Q: The target is a DUF3006 domain-containing protein from a Gemmatimonadota bacterium, possibly just one domain of it: MKILREGDRGCALAPERGRVEIVYEYRTVELERPKATVSNVLVGVDTETGEVLAVPAQSTPKLKAAREAKKRR

The starting nanobody, numbered sequentially along its chain, is: DVQLVESGGGLVQAGGSLRVSCAASGRTLSDYAIGWFRQAPGKEREFVAAISWSSGSTYYADSVKGRFTISRDSAKNTVYLQMNSLKPEDTAVYYCAAEFQVRGAVGVEEEAYYYWGQGTQVTVSS

A: All structures and binding changes here are computed predictions, unconfirmed by measurement.

Q: The binder's R103, in CDR3, only grazes target V52. What would you anticipate from R103->F?

A: A predicted improvement, making this variant the current lead. The ring lies against target V29, V52, L53, A54 and V55, a nonpolar patch that probably suits it better than a charged side chain.

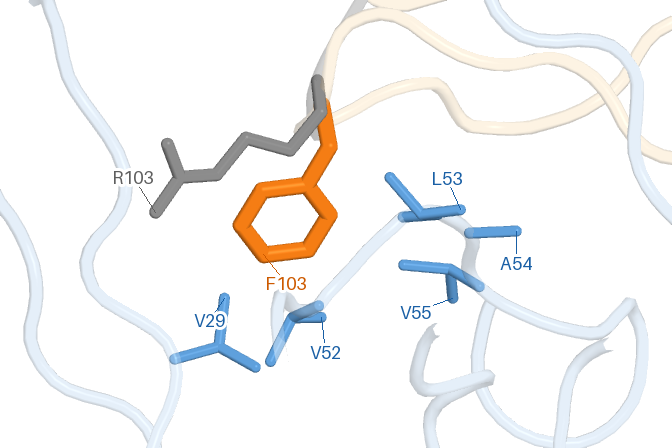
R103->F beside target V29 and V52 to V55, with the old side chain gray, the new one orange and target residues blue. These views use one predicted model apiece and draw its polar contacts as dashes; the text follows the consensus of the predictions, so the two can differ.

Q: F100 in CDR3 rests on target T60 and L63. Does F100->H leave binding better or worse than in the current lead?

A: Worse, by prediction, so F100 stays. Histidine keeps those neighbors and hydrogen-bonds to target R67, but that apparently cannot make up for a smaller, more polar ring.

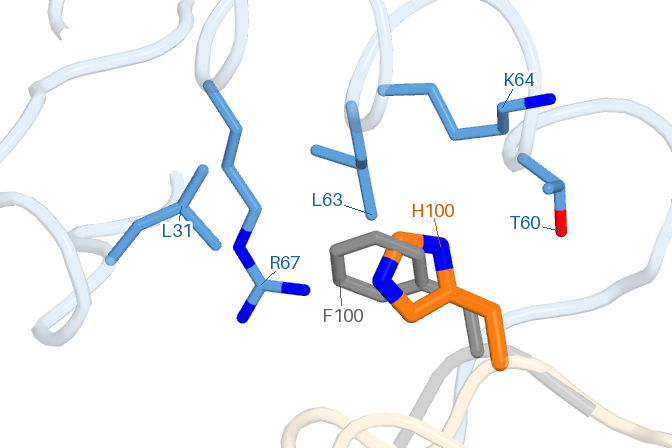
F100->H near target T60, L63 and R67.

Q: A112 in CDR3 makes a backbone hydrogen bond with target A57. Does A112->F make the binder stick better?

A: Yes, predicted binding improves, and this becomes the current lead. The backbone bond remains, while the ring reaches target I22, Y24, A54, V55 and P56. It likely covers hydrophobic surface that alanine is too short to reach.

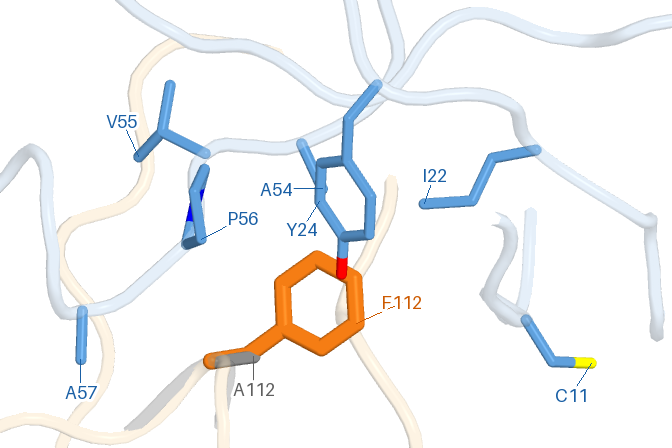
A112->F among target I22, Y24 and A54 to A57.

Q: F100 now touches target T60, L63 and K64. What would you expect from F100->Y?

A: Essentially no predicted change, so the lead stands. Tyrosine keeps the packing and, like histidine, hydrogen-bonds to target R67. Since neither comes out ahead, a substantial nonpolar ring seems to matter more than that bond.

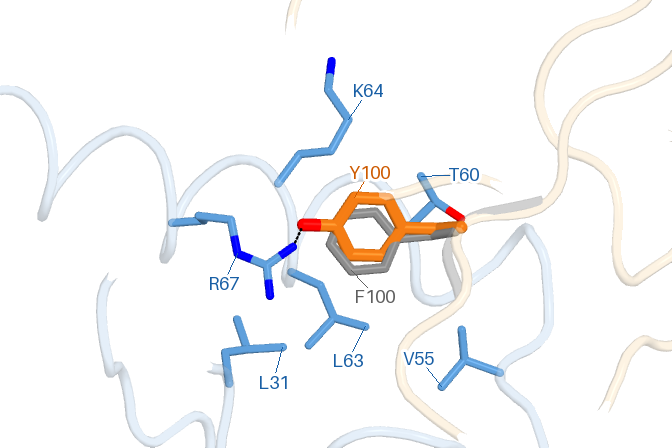
F100->Y near target T60, L63, K64 and R67.

Q: Y32 in CDR1 just brushes target T60 and K64. Is Y32->R better or worse?

A: Far worse in the prediction, and it is dropped. The arginine sits close to target R67, so repulsion between positive charges is a likely cause. Although the binder gains some contacts elsewhere, its V102 and F103 lose hydrophobic packing.

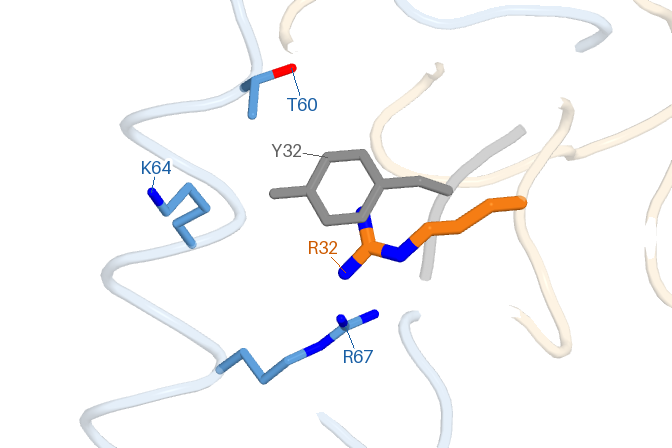
Y32->R with target T60, K64 and R67.

Q: Y59 in CDR2 lies against target L13 and P15. Does Y59->K help?

A: No, predicted binding falls sharply, so Y59 stays. Lysine reaches L13 but not P15, and the binder's V108 loses its backbone hydrogen bond with target C11. A flexible, charged chain is probably a poor substitute for a flat ring on this nonpolar surface.

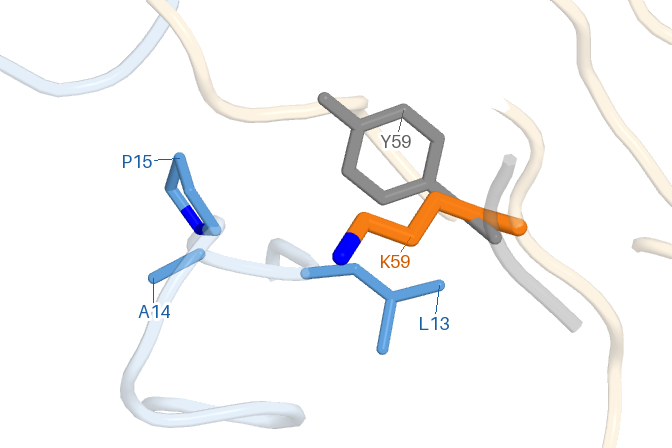
Y59->K beside target L13, A14 and P15.

Q: G104 in CDR3 has only glancing contact with target P15 and L53. What do you anticipate for G104->L?

A: Essentially the same predicted binding, so glycine is kept. Leucine settles against P15, while the salt bridge from binder R27 to target E68 disappears. The changes may cancel, or both may be minor.

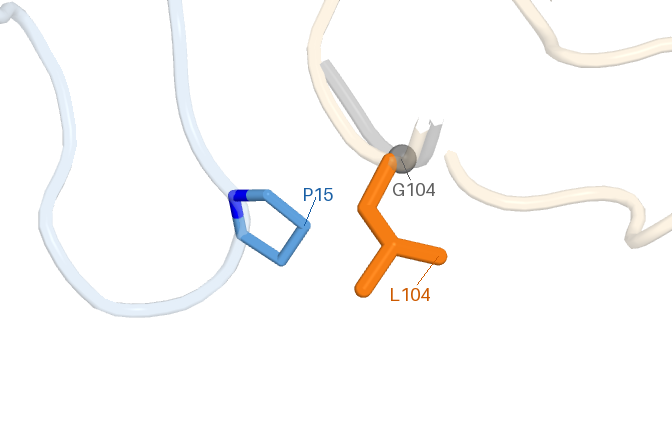
G104->L next to target P15.

Q: E109 in CDR3 sits against target G10 and C11 and hydrogen-bonds to the C11 backbone. Does E109->F come out better or worse?

A: Much worse, as modelled, and it is discarded. The ring still touches both residues, but the hydrogen bond is gone. The exposed edge of this target strand probably needs a polar partner.

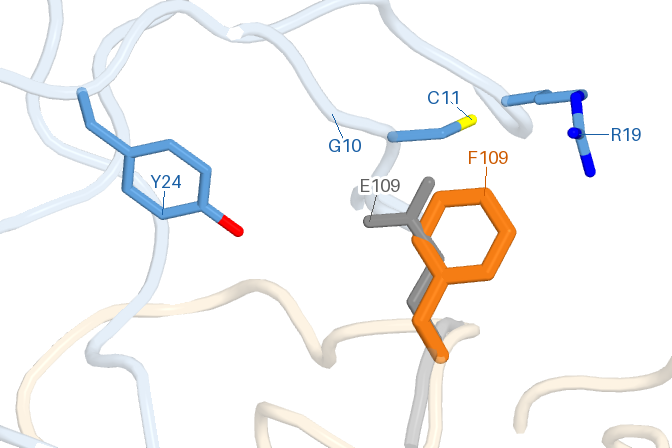
E109->F near target G10, C11, R19 and Y24.

Q: Starting from that same glutamate and its bond to target C11, does E109->Y improve binding?

A: No, the prediction is far worse, and E109 remains. Tyrosine also touches target G10 and C11 without making the bond, and binder R27 loses its salt bridge. The hydroxyl presumably lies in the wrong place to stand in for the carboxylate.

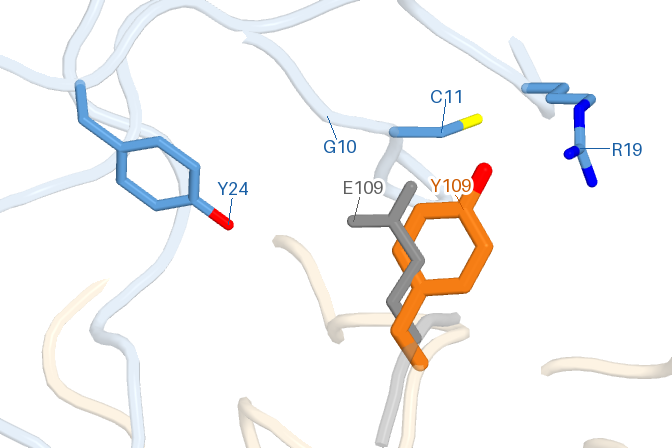
E109->Y near target G10, C11, R19 and Y24.

Q: Y59 covers target L13 and P15, and E109 bonds to target C11. A105, in CDR3, touches target A14 and L53 and shares a backbone hydrogen bond with L53. What would Y59->W/A105->M/E109->G do?

A: Cause a large predicted decline, so none is kept. Tryptophan preserves the tyrosine's contacts, methionine touches target P15 and L53 without the backbone bond, and glycine scarcely reaches C11. Losing the glutamate's bond fits the earlier results, but the mutations' effects cannot be separated.

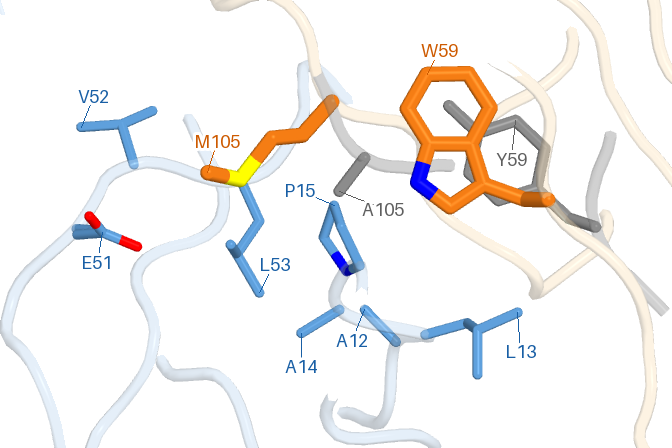
A105->M and Y59->W around target A12 to P15 and L53.

Q: Within CDR3, F100 meets target T60, L63 and K64, V102 meets L31, and G104 skims P15 and L53. Is F100->W/V102->T/G104->P better or worse?

A: Neither; predicted binding is about equal, and the lead is unchanged. Tryptophan adds target L31 to its contacts, threonine largely lets go of it, and proline rests on P15. Gains and losses may offset each other.

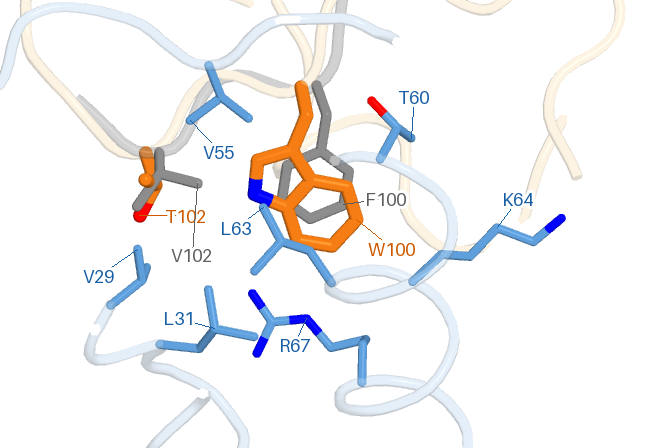
F100->W and V102->T near target V29, L31, T60, L63 and K64.

Q: A105 has its backbone bond with target L53. V108 has one with C11 and lies along C11 to L13, while Y114 covers target A57, T60 and P61. Does A105->N/V108->P/Y114->S strengthen binding?

A: No, it is predicted to be far weaker and is set aside. Proline keeps the packing but has no amide hydrogen to donate, and the C11 bond vanishes. Asparagine loses the L53 bond, and serine gives up most of the tyrosine's contact. Any of these could contribute.

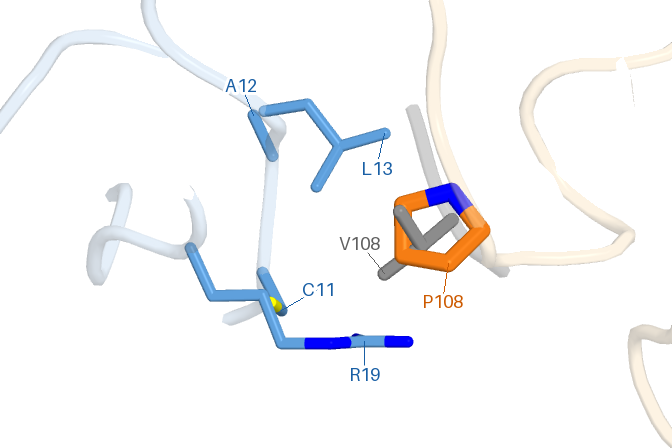
V108->P beside target C11, A12 and L13.

Q: Y59 contacts target L13 and P15, V102 contacts L31, and Y115 in CDR3 lightly touches target K64. What do you expect from Y59->F/V102->I/Y115->R?

A: Essentially no computed change, so the lead holds. Phenylalanine keeps both contacts, suggesting that the hydroxyl at 59 is dispensable. Isoleucine shifts to target V55, and arginine finds no lasting partner.

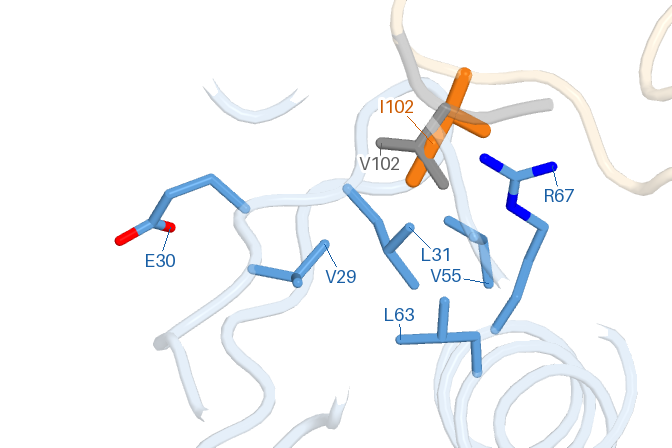
V102->I near target V29, L31 and V55.

Q: F100 rests on target T60, L63 and K64, F103 on V29 and V52 to V55, and A105 on A14 and L53, with its backbone bond. Does F100->W/F103->S/A105->F leave binding better or worse?

A: Better, by prediction, and all three enter the current lead. Tryptophan spans target L31, L63, K64 and R67. Serine touches target L53 and hydrogen-bonds to its backbone, while F105 loses its own bond there but nestles among A12, L13, A14, R17, V20 and L53. The new ring may compensate for the one removed at 103, though no single mutation can be credited.

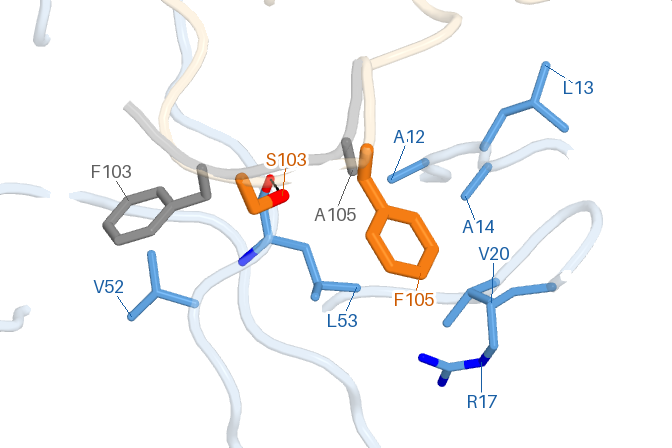
A105->F and F103->S with target A12 to A14, R17, V20 and L53.

Q: In this lead, F112 lies on target I22, Y24, A54 and V55. Does the reversal F112->A help?

A: No, predicted binding worsens, so F112 stays. Alanine only skims target V55, P56 and A57, and binder T28 loses contact with target R67. Seeing the effect in both directions supports the idea that this hydrophobic patch rewards a large side chain.

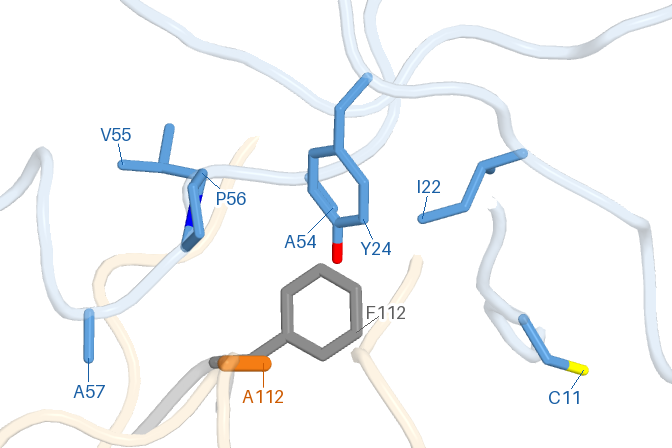
F112->A among target I22, Y24 and A54 to A57.

Q: Y113 in CDR3 hardly contacts target A57. What would you anticipate from Y113->N?

A: A large predicted decline, so it is not kept. Asparagine touches A57 just as lightly, so direct contacts don't explain this. The binder shifts on the target, with its T28 leaving R67 and its W100 leaving L31. Perhaps the tyrosine supports the shape of CDR3.

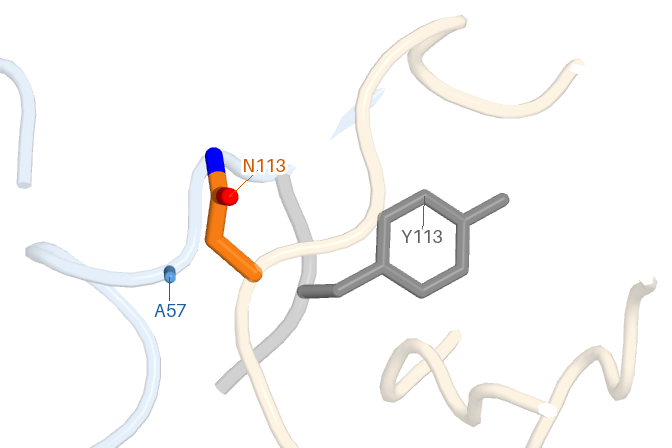
Y113->N next to target A57.

Q: E99 in CDR3 grazes target A54 and V55. V108 touches target C11 and L13 and keeps its backbone bond, and Y115 here hydrogen-bonds to target K64. Is E99->D/V108->I/Y115->H better or worse?

A: Far worse, as computed, and the lead is retained. Isoleucine preserves the valine's interactions and adds target R19, aspartate barely reaches V55, and histidine loses the K64 bond. That loss or a disturbed loop could be responsible, but the cause is unresolved.

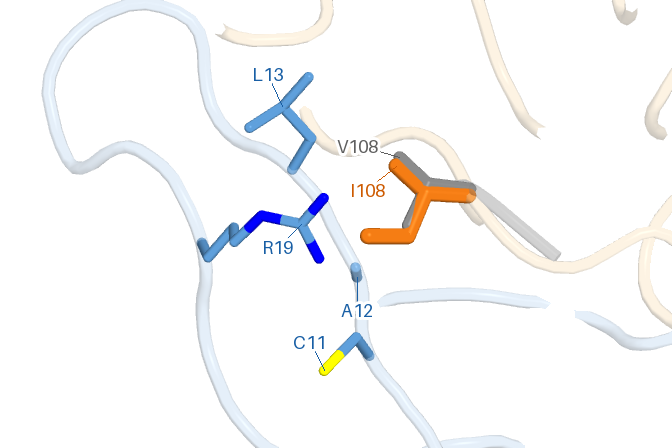
V108->I beside target C11, L13 and R19.

Q: Which design comes out best overall?

A: The one carrying F100->W/R103->S/A105->F/A112->F relative to the start. It has a confidently modelled interface and is predicted to bind far better than the starting nanobody: DVQLVESGGGLVQAGGSLRVSCAASGRTLSDYAIGWFRQAPGKEREFVAAISWSSGSTYYADSVKGRFTISRDSAKNTVYLQMNSLKPEDTAVYYCAAEWQVSGFVGVEEEFYYYWGQGTQVTVSS

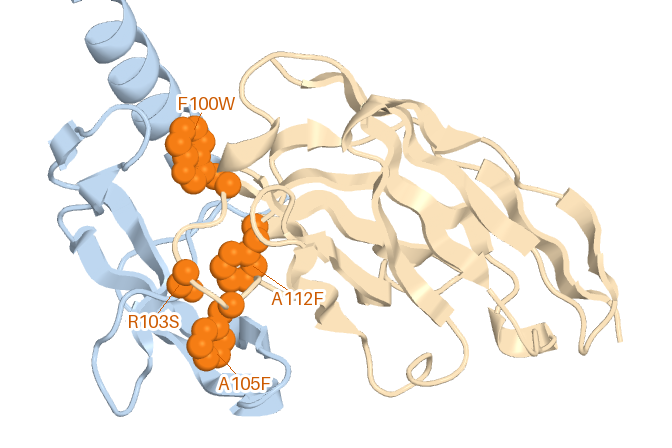
The final complex, with the target pale blue, the binder pale orange and side chains that differ from the start as orange spheres.

Q: What does this target want from a binder?

A: The predictions favor a CDR3 that lays aromatic rings on the target's nonpolar patches. The clearest case is F112, on target I22, Y24, A54 and V55. W100 near target L31 and L63, and F105 between L13 and L53, are supported only as a set with the small, hydrogen-bonding S103. Without that set, phenylalanine beats arginine at 103.

They also favor keeping the binder's hydrogen bonds to the target strand at C11 and L13, made by the backbones of V106 and V108 and the side chain of E109. Position 59 appears to suit tyrosine or phenylalanine over target L13 and P15, and Y114 covers target A57, T60 and P61. Along the target helix, binder D1, D31 and R27 pair with the opposite charges of K64, R67 and E68.

The predictions argue against arginine at 32 near target R67, lysine at 59, histidine at 100 and aromatic replacements for E109. Proline at 108 is suspect, and Y113 is best left in place despite how little of the target it touches.